Designing a nanobody against a CarD-like transcriptional regulator

The starting design is a nanobody that sits across a strand and a helical patch of its target, a Eubacteriales transcriptional regulator similar to M. xanthus CarD (possibly just one domain of it). All structures and outcomes here are computed rather than measured, so every statement about binding is a prediction.

Target sequence: MFEVSDIVAYGVNGVCTVTEITTKRIDKVNVEYYVLSPNATKTAKVFVPVQNEKLVGKMRAVLTKDEIIDLLDNMPKEEEWISNKNIRFETFKNIISEGKSSELLRLIRTLKLHEKQQLKRGKRLHMADERFLKEAEKMVLGEFAYVLNESTDDILNRIVNCA

Starting nanobody: DVQLVESGGGLVQPGGSLRLSCAASGRISSIDALGWFRQAPGKEREFIGAIAWNVNLLYYALSEYGRFTISRDNSKNTLYLQMNSLRPEDTAVYYCAAVLWFSGLRPEYFDYWGQGTLVTVSS

Predicted structure:
Amino acid sequence: MFEVSDIVAYGVNGVCTVTEITTKRIDKVNVEYYVLSPNATKTAKVFVPVQNEKLVGKMRAVLTKDEIIDLLDNMPKEEEWISNKNIRFETFKNIISEGKSSELLRLIRTLKLHEKQQLKRGKRLHMADERFLKEAEKMVLGEFAYVLNESTDDILNRIVNCA
Amino acid sequence: DVQLVESGGGLVQPGGSLRLSCAASGRISSIDALGWFRQAPGKEREFIGAIAWNVNLLYYALSEYGRFTISRDNSKNTLYLQMNSLRPEDTAVYYCAAVLWFSGLRPEYFDYWGQGTLVTVSS
């Protein structure tokens, strides 16, 4: 159960504030909604149906400062590149859908390493891989920057450089 | 594949109302979300709102929240956009768009597009 003013992480929408709880009529039925306002982007509000346990179950409290520091101090190693496009895209979709911070960090590092290797060969990431990278970065950097009160650039440097 | 057909555009006075329809056909069960965009002459395509198909998760652009309402009729596989308190700056071609894997609200993330329906708000 969430209340107005709660700060939550909500998948690809990042860190959001619950701004109201309201009812809208959809397909001739009244549907009660949590209204989320993404903190990093001011372009849209997200309306999460209160009675949909699967969708509400993806709402979580943001990580604590100590939890984030522990993740950064125990940075997961990047994974071997998956060459089969169909297998790779399904794998990355599942990681983003599940939203586990450690797996998202691993994904960012894996994609950044591959991006660097491709750039040395005068190539760019596949468009879908670039999309996965941007979404994973949005999810992780937004939350970490919010909780640590640091810039997203500073957080990204800590993830990529380990220095 | 998915076909989207918009209808309901036309000329309307400032302060008036209009309801747009988007009829979806084809492989509808594969749609993750369906939404509305608009494009005024010389402008980039602009997000209005979207609904995750069959689960009632809604997204609304902040600029349009309150005046525009998205709804659907599952029996007709149709998405609606109710537009109230229309202004001359709402004049645009309105597009319906579908995405198979929802990860964001940017136009480049949407896989299928209708041909659009023109809305003109003019005295």
């Amino acid at each position: 159960m969430f209340e107005v003013s709660d700060i939550v992480a909500y998948g690809v929408n990042g860190v959001c504030t619950v701004t109201e709880i309201t009812t809208k009529r959809i397909d001739k039925v009244n549907v009660e909604y949590y209204v989320l306002s993404p903190n990093a982007t001011k372009t849209a509000k997200v309306f999460v149906p209160v009675q949909n346990e699967k969708l509400v179950g993806k709402m979580r409290a943001v990580l604590t400062k100590d939890e984030i520091i522990d993740l950064l101090d125990n940075m997961p190693k990047e994974e071997e590149w998956i060459s089969n496009k169909n297998i790779r895209f399904e794998t990355f979709k599942n990681i983003i859908s599940e939203g586990k911070s450690s797996e998202l960090l691993r994904l960012i590092r894996t994609l950044k390493l591959h991006e660097k290797q491709q750039l040395k060969r005068g190539k760019r990431l596949h468009m879908a891989d670039e999309r996965f990278l941007k979404e994973a970065e949005k999810m992780v950097l937004g939350e970490f920057a919010y909780v640590l009160n640091e810039s997203t650039d500073d957080i990204l440097n800590r993830i990529v450089n380990c220095a | 594949d998915v076909q989207l057909v918009e209808s309901g555009g036309g000329l309307v006075q400032p302060g008036g109302s209009l309801r747009l329809s988007c009829a979806a056909s084809g492989r509808i069960s594969s749609i993750d979300a369906l939404g509305w965009f608009r494009q005024a002459p010389g402008k980039e395509r602009e997000f209005i709102g979207a609904i995750a198909w069959n689960v009632n998760l809604l997204y609304y652009a902040l600029s349009e929240y309150g005046r525009f309402t998205i709804s659907r009729d599952n029996s007709k596989n149709t998405l609606y956009l109710q537009m109230n308190s229309l202004r001359p700056e709402d004049t645009a071609v309105y597009y319906c768009a579908a995405v198979l894997w929802f990860s964001g609200l940017r136009p480049e993330y949407f896989d299928y597009w209708g041909q659009g329906t023109l809305v003109t708000v003019s005295s």

Numbering runs sequentially along each chain, not by an antibody scheme. The binder's CDR2 and adjoining framework lie along the strand, with Leu58, Tyr60 and Leu62 making backbone hydrogen bonds to target Phe47, Lys45 and Thr43, respectively. In CDR3, Trp101, Ser103 and Tyr109 meet the helical patch around target Arg131 and Glu135. Each design makes replacements in the parent sequence, meaning the best binder so far.

1. Q: Binder Asn56 makes a backbone hydrogen bond to target Tyr33, while binder Tyr109 rests on target Arg131 and hydrogen-bonds to Glu135. What does N56Q/Y109Q do?

A: It ranks worse, and the parent sequence stays. Gln56 keeps the bond and reaches target Ile26, but Gln109 only grazes Arg131. Losing the tyrosine's contacts may outweigh the gain.

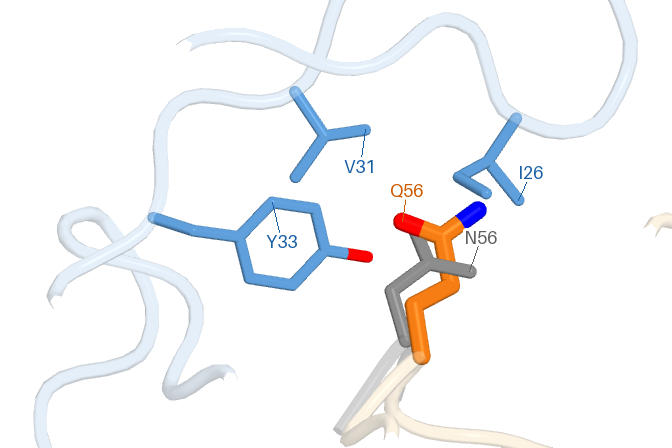
N56Q beside target Ile26, Val31 and Tyr33, with the old side chain gray, the new one orange and target residues blue. Dashes in these pictures mark polar contacts in a single prediction; only those that persist from model to model count as bonds in the text.

2. Q: Binder Tyr59 lies against target Val46, and binder Trp101 against target Lys93, Arg131 and Phe132. How does Y59T/W101D fare?

A: The pair is expected to hurt and is dropped. Thr59 only brushes target Lys45 and Val46, Asp101 has no lasting contact, and binder Leu62 loses some packing. The smaller side chains probably cannot cover the surface the rings did.

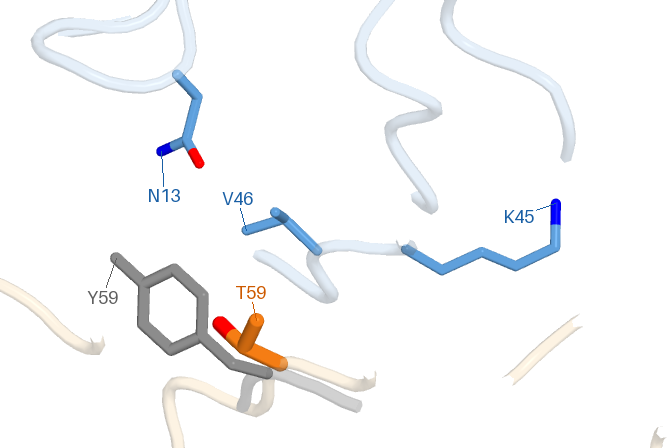
Y59T with target Asn13, Lys45 and Val46.

3. Q: Neither Trp53 in CDR2 nor Arg106 in CDR3 has a steady target contact. What comes of W53R/R106E?

A: This design ranks better and becomes the parent sequence. Arg53 makes no steady contact, Glu106 lightly touches target Lys138, and binder Asn56 gains packing against target Val31 and Pro49. A negative charge plausibly suits the neighborhood of Lys138, though either replacement could be responsible.

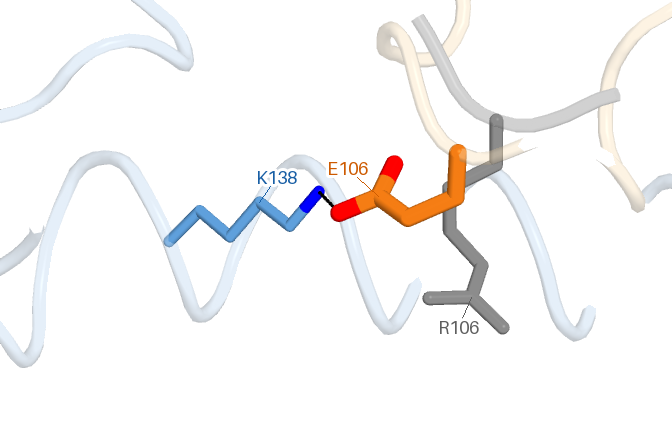
R106E with target Lys138.

4. Q: Binder Leu58 sits against target Tyr33 and Phe47, pairing with the latter's backbone, and binder Trp101 now covers target Ala128, Arg131 and Phe132. What about L58N/W101N?

A: It ranks far worse and is discarded. No reliable bound arrangement emerges, so new contacts cannot be read. Removing hydrophobic side chains from both patches at once is a likely cause.

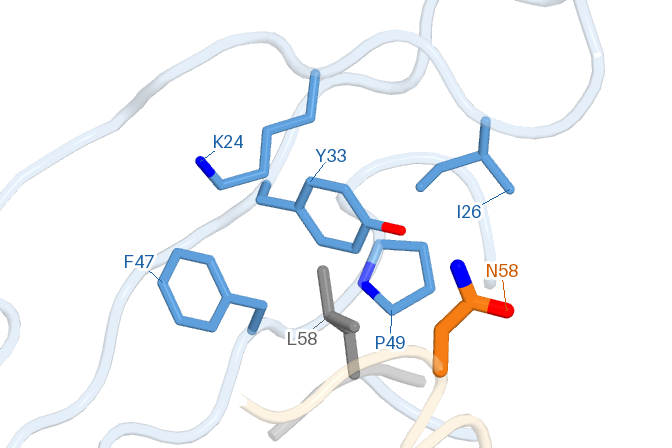
L58N laid onto the earlier design's pose, with target Lys24, Ile26, Tyr33, Phe47 and Pro49.

5. Q: Binder Tyr59 contacts target Val46, and binder Tyr109 leans on target Arg131. How does Y59W/Y109I compare?

A: It is expected to help, and both replacements carry forward. Trp59 stays on Val46, Ile109 only skims Arg131, and binder Leu62 gains packing against target Thr43 and Ala44. A closer fit along the strand may contribute, but the replaced residues' own contacts explain little.

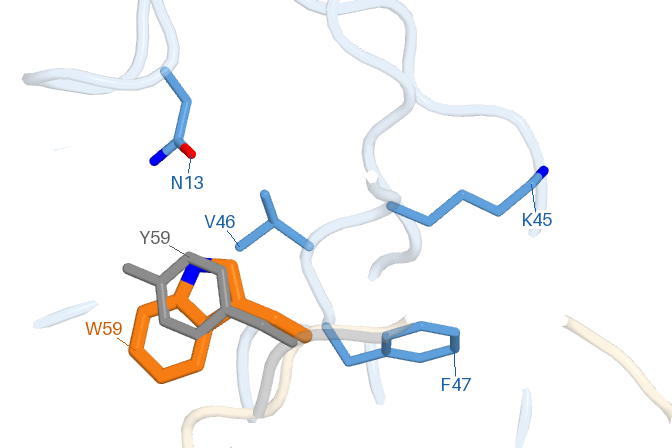
Y59W with target Asn13, Lys45, Val46 and Phe47.

6. Q: Binder Trp101 lies on target Arg131 and Phe132, with a backbone hydrogen bond to the arginine, while binder Leu105 grazes target Ala44. What follows from W101P/L105F?

A: The design ranks worse and is set aside. Pro101 hardly reaches Arg131, and Phe105 only brushes target Asn13 and Ala44. Proline lacks tryptophan's broad face and restricts the backbone, either of which could spoil the CDR3 fit.

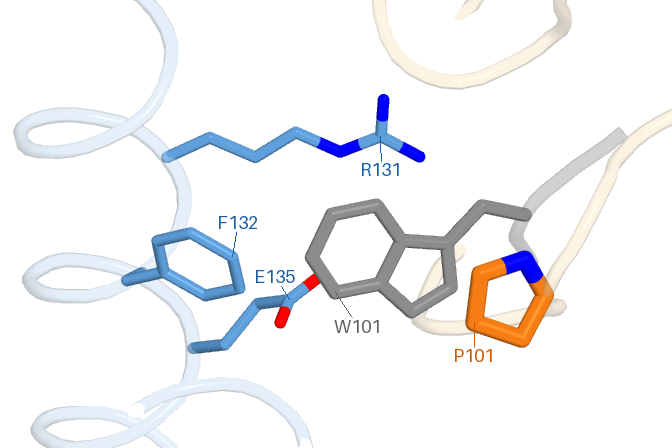
W101P with target Arg131, Phe132 and Glu135.

7. Q: Ala33 in CDR1 has no steady target contact, and binder Trp59 rests on target Val46. What does A33M/W59Y do?

A: It ranks better, giving a new parent sequence. The restored Tyr59 keeps Val46 and both packs against and hydrogen-bonds to target Asn13. Binder Trp101 trades target Phe132 for Lys93. Tyrosine's hydroxyl may suit this partly polar spot, although Met33, without steady contact itself, could act indirectly.

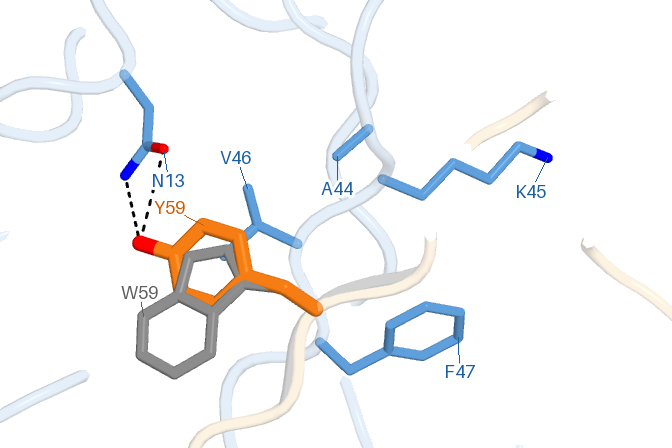
W59Y with target Asn13, Ala44, Lys45, Val46 and Phe47.

8. Q: In CDR2, Ile51 touches target Ile26 and Leu57 touches target Val48. Where does I51M/L57R rank?

A: Far worse, so the parent sequence stands. The nanobody cannot be placed with confidence. A charged arginine probably fits poorly against nonpolar Val48, though Met51 may share the blame.

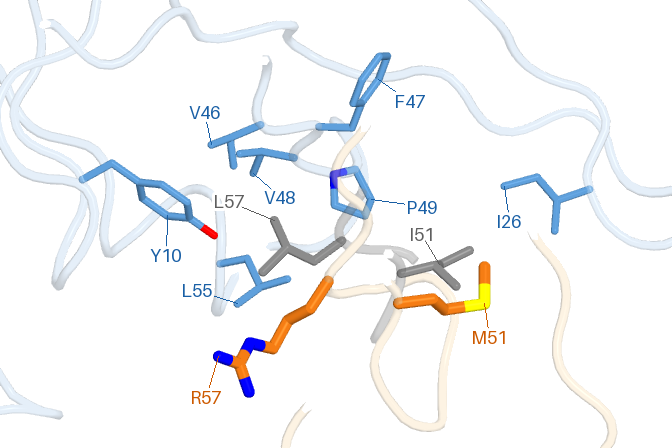
I51M/L57R with target Tyr10, Ile26, Val46, Phe47, Val48, Pro49 and Leu55.

9. Q: Binder Leu57 sits on target Val48, while binder Phe102 just reaches target Glu135. What is the effect of L57Y/F102K?

A: It is expected to hurt greatly and is dropped. No dependable pose is found. Together with design 8, this suggests that position 57 prefers a compact nonpolar side chain, but neither design changes it alone.

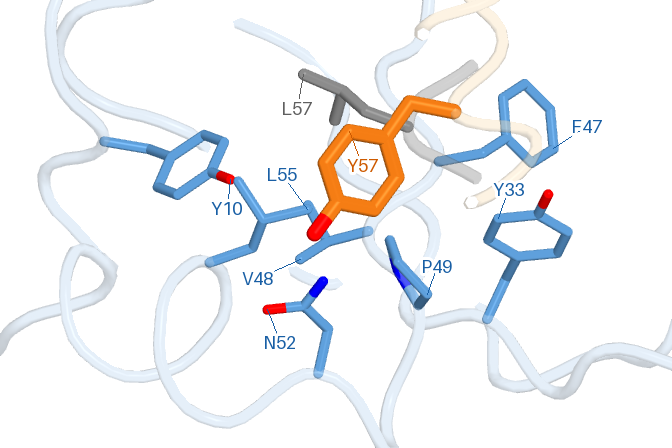
L57Y laid onto the earlier design's pose, with target residues including Tyr10, Val48, Pro49 and Leu55.

10. Q: Binder Ile51 meets target Ile26, and binder Val55 meets target Leu55. How does I51L/V55D fare?

A: It ranks about the same, and the parent sequence is kept. Both new residues retain those contacts, while binder Asn56 loses target Pro49. Leucine is a conservative replacement, and position 55 may be exposed enough to tolerate a charge.

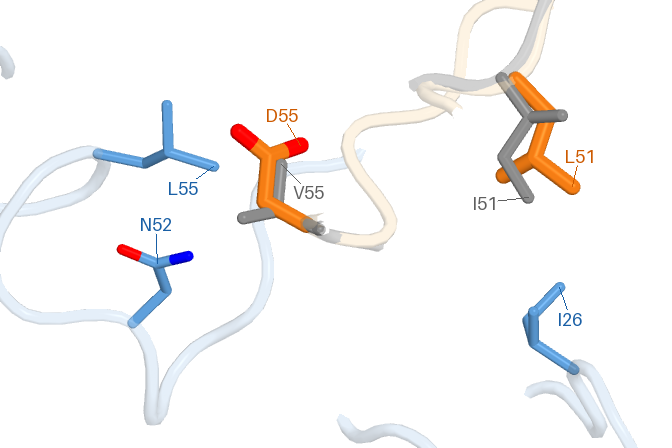
I51L/V55D with target Ile26, Asn52 and Leu55.

11. Q: Binder Asn56 nestles among target Ile26, Val31, Tyr33 and Pro49, and binder Leu58 among target Lys24, Tyr33 and Phe47. Each also makes a backbone hydrogen bond. What happens with N56P/L58K?

A: This design ranks far worse and is not kept. It yields no trustworthy placement on the target. Proline may distort the CDR2 backbone, while lysine would bring a charge to an aromatic patch beside target Lys24.

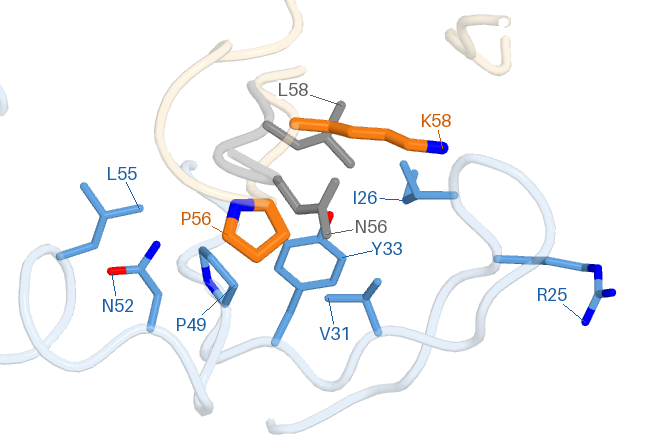
N56P/L58K laid onto the earlier design's pose, with target residues including Ile26, Val31, Tyr33 and Pro49.

12. Q: With binder Leu58 against target Lys24, Tyr33 and Phe47, and binder Phe102 grazing target Glu135, what does L58F/F102M do?

A: The pair is expected to hurt badly and is discarded. Phe58 keeps the backbone bond and both aromatic neighbors, and contacts target Ile26 instead of Lys24. Met102 brushes target Val12 and Glu135. Binder Ile51 loses target Ile26, and binder Asn56 loses target Val31 and Pro49, so the larger ring may crowd out its neighbors.

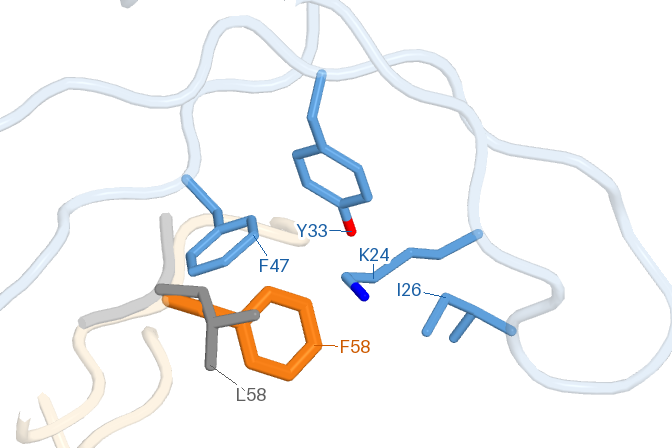
L58F with target Lys24, Ile26, Tyr33 and Phe47.

13. Q: In CDR3, Gly104 lightly touches target Val12 and Lys138, and Leu105 skims target Ala44. What about G104D/L105D?

A: It ranks far worse, leaving the parent sequence in place. The nanobody shifts, Asp104 lies near target Glu90, and Asp105 finds no steady partner. Binder Leu58 loses target Tyr33, and binder Tyr59 loses target Asn13. Charge repulsion or the loss of glycine's flexibility could be unsettling the wider interface.

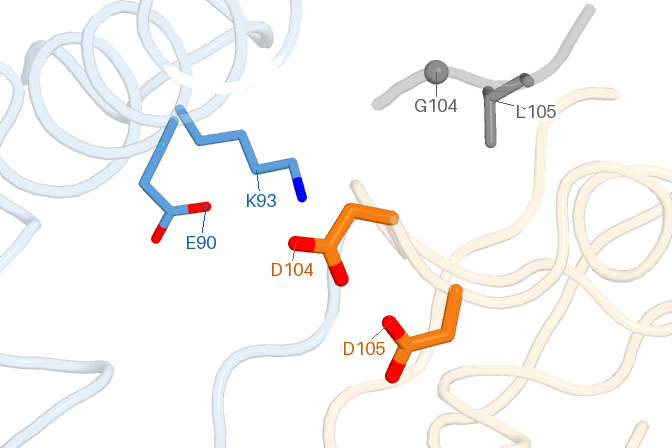
G104D/L105D with target Glu90 and Lys93, the old binder laid onto the new pose.

14. Q: Ile28 in CDR1 has no lasting target contact, and binder Ile109 makes a backbone hydrogen bond to target Arg131. How does I28V/I109Y compare?

A: It ranks worse and is dropped. Tyr109 keeps that bond and adds packing and a hydrogen bond with target Lys138. Elsewhere, binder Leu58 loses target Lys24, and binder Trp101 trades packing on target Glu135 for Phe132. These mixed changes do not clearly explain the result.

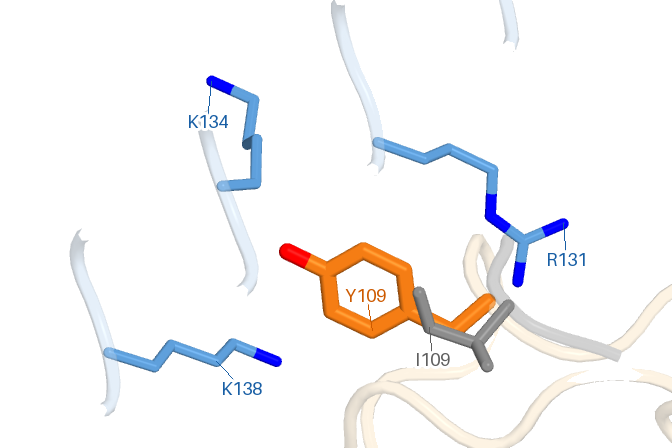
I109Y with target Arg131, Lys134 and Lys138.

15. Q: Binder Trp101 lies against target Lys93 and Glu135, hydrogen-bonding to the latter, and binder Ile109 has its backbone bond to target Arg131. What comes of W101M/I109D?

A: It is expected to hurt, so the parent sequence stays. Met101 holds no steady contact, and Asp109 scarcely reaches target Lys138. Binder Ser103 loses packing on Glu135, and binder Glu106 loses its salt bridge to Lys138. The tryptophan ring may help seat the whole loop.

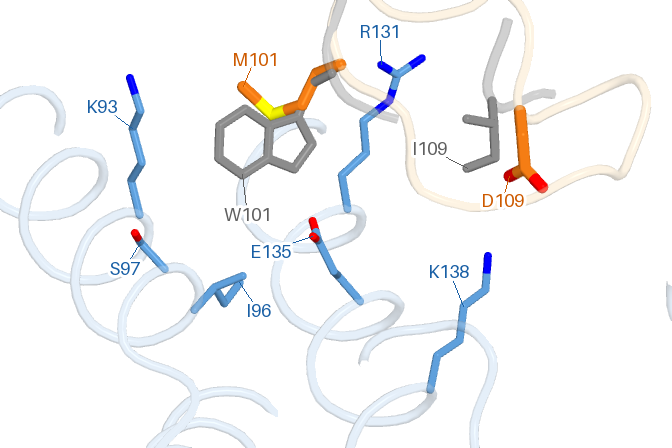
W101M/I109D with target Lys93, Ile96, Ser97, Arg131, Glu135 and Lys138.

16. Q: Binder Leu58 contacts target Lys24, Tyr33 and Phe47, while binder Glu106 forms a salt bridge with target Lys138. Where does L58F/E106R rank?

A: It ranks far worse and is set aside. Arg106 loses the bridge and only grazes target Glu135. Phe58 keeps its backbone bond and aromatic neighbors, but binder Ile51 and Asn56 lose the same contacts as in design 12. Crowding and charge reversal probably outweigh new contacts from binder Tyr65 and Trp101.

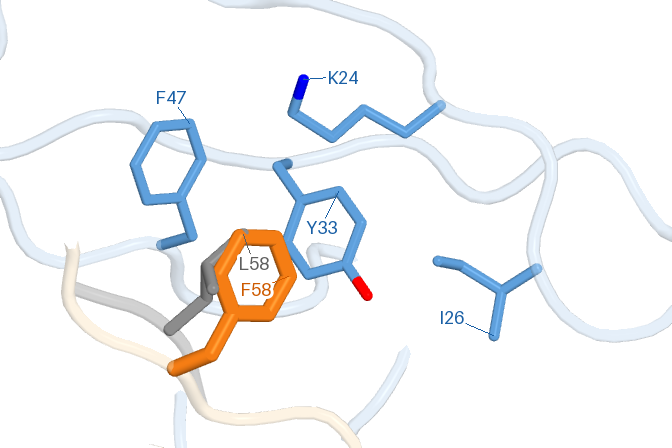
L58F among target Lys24, Ile26, Tyr33 and Phe47.

17. Q: Binder Ser103 rests on target Glu135 and makes a backbone hydrogen bond to Lys138, while binder Gly104 brushes target Val12 and Lys138. What does S103L/G104Y do?

A: It is expected to hurt severely and is not kept. Leu103 only skims target Arg131 and Glu135, and Tyr104 grazes Val12. Binder Tyr59 loses target Asn13, although the framework gains backbone bonds to target Thr43. This part of CDR3 may have little room for bulky residues.

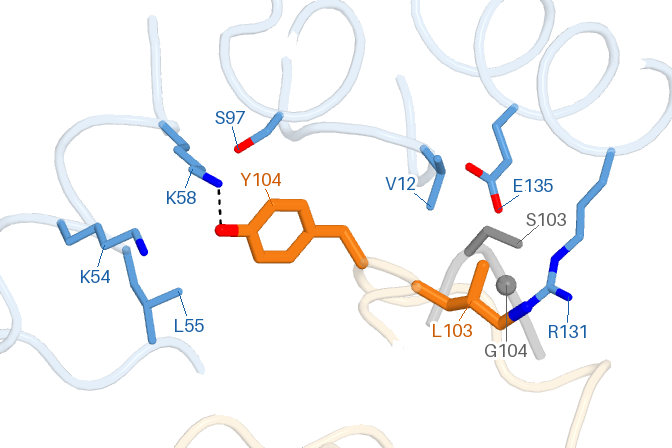
S103L/G104Y with target residues including Val12, Arg131 and Glu135.

The best overall is design 7. It differs from the start by A33M/W53R/R106E/Y109I, ranks far better, and has a confidently predicted interface.

Final nanobody: DVQLVESGGGLVQPGGSLRLSCAASGRISSIDMLGWFRQAPGKEREFIGAIARNVNLLYYALSEYGRFTISRDNSKNTLYLQMNSLRPEDTAVYYCAAVLWFSGLEPEIFDYWGQGTLVTVSS

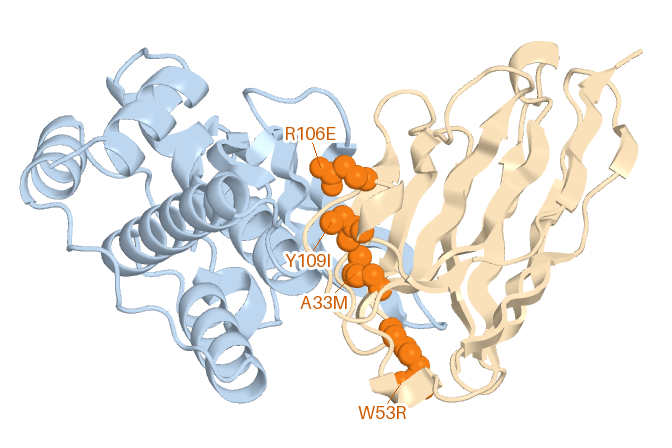
The whole final complex, with the target pale blue, the binder pale orange and side chains that differ from the start as orange spheres.

Because replacements come in pairs, what this target wants at any one position is an inference. The predictions favor a binder whose Leu58, Tyr60 and Leu62 pair with the target backbone from Thr43 to Phe47. Around that pairing, they favor leucine-sized nonpolar side chains at binder positions 57 and 58, Asn56 against target Tyr33, and an aromatic residue at 59, where tyrosine can reach target Asn13 as well as Val46. Binder positions 51 and 55 appear more tolerant.

On the helical patch, the predictions favor the broad ring of binder Trp101, small residues at 103 and 104, and isoleucine at 109. Acidic side chains suit the target's positive charges when well placed, with binder Glu106 bridging to target Lys138 and binder Asp111 to target Arg131.

The predictions disfavor designs with charge or added bulk at binder positions 57 and 58, asparagine at 58, proline at 56, loss of Trp101, arginine at 106, bulky residues at 103 and 104, or aspartates at 104 and 105.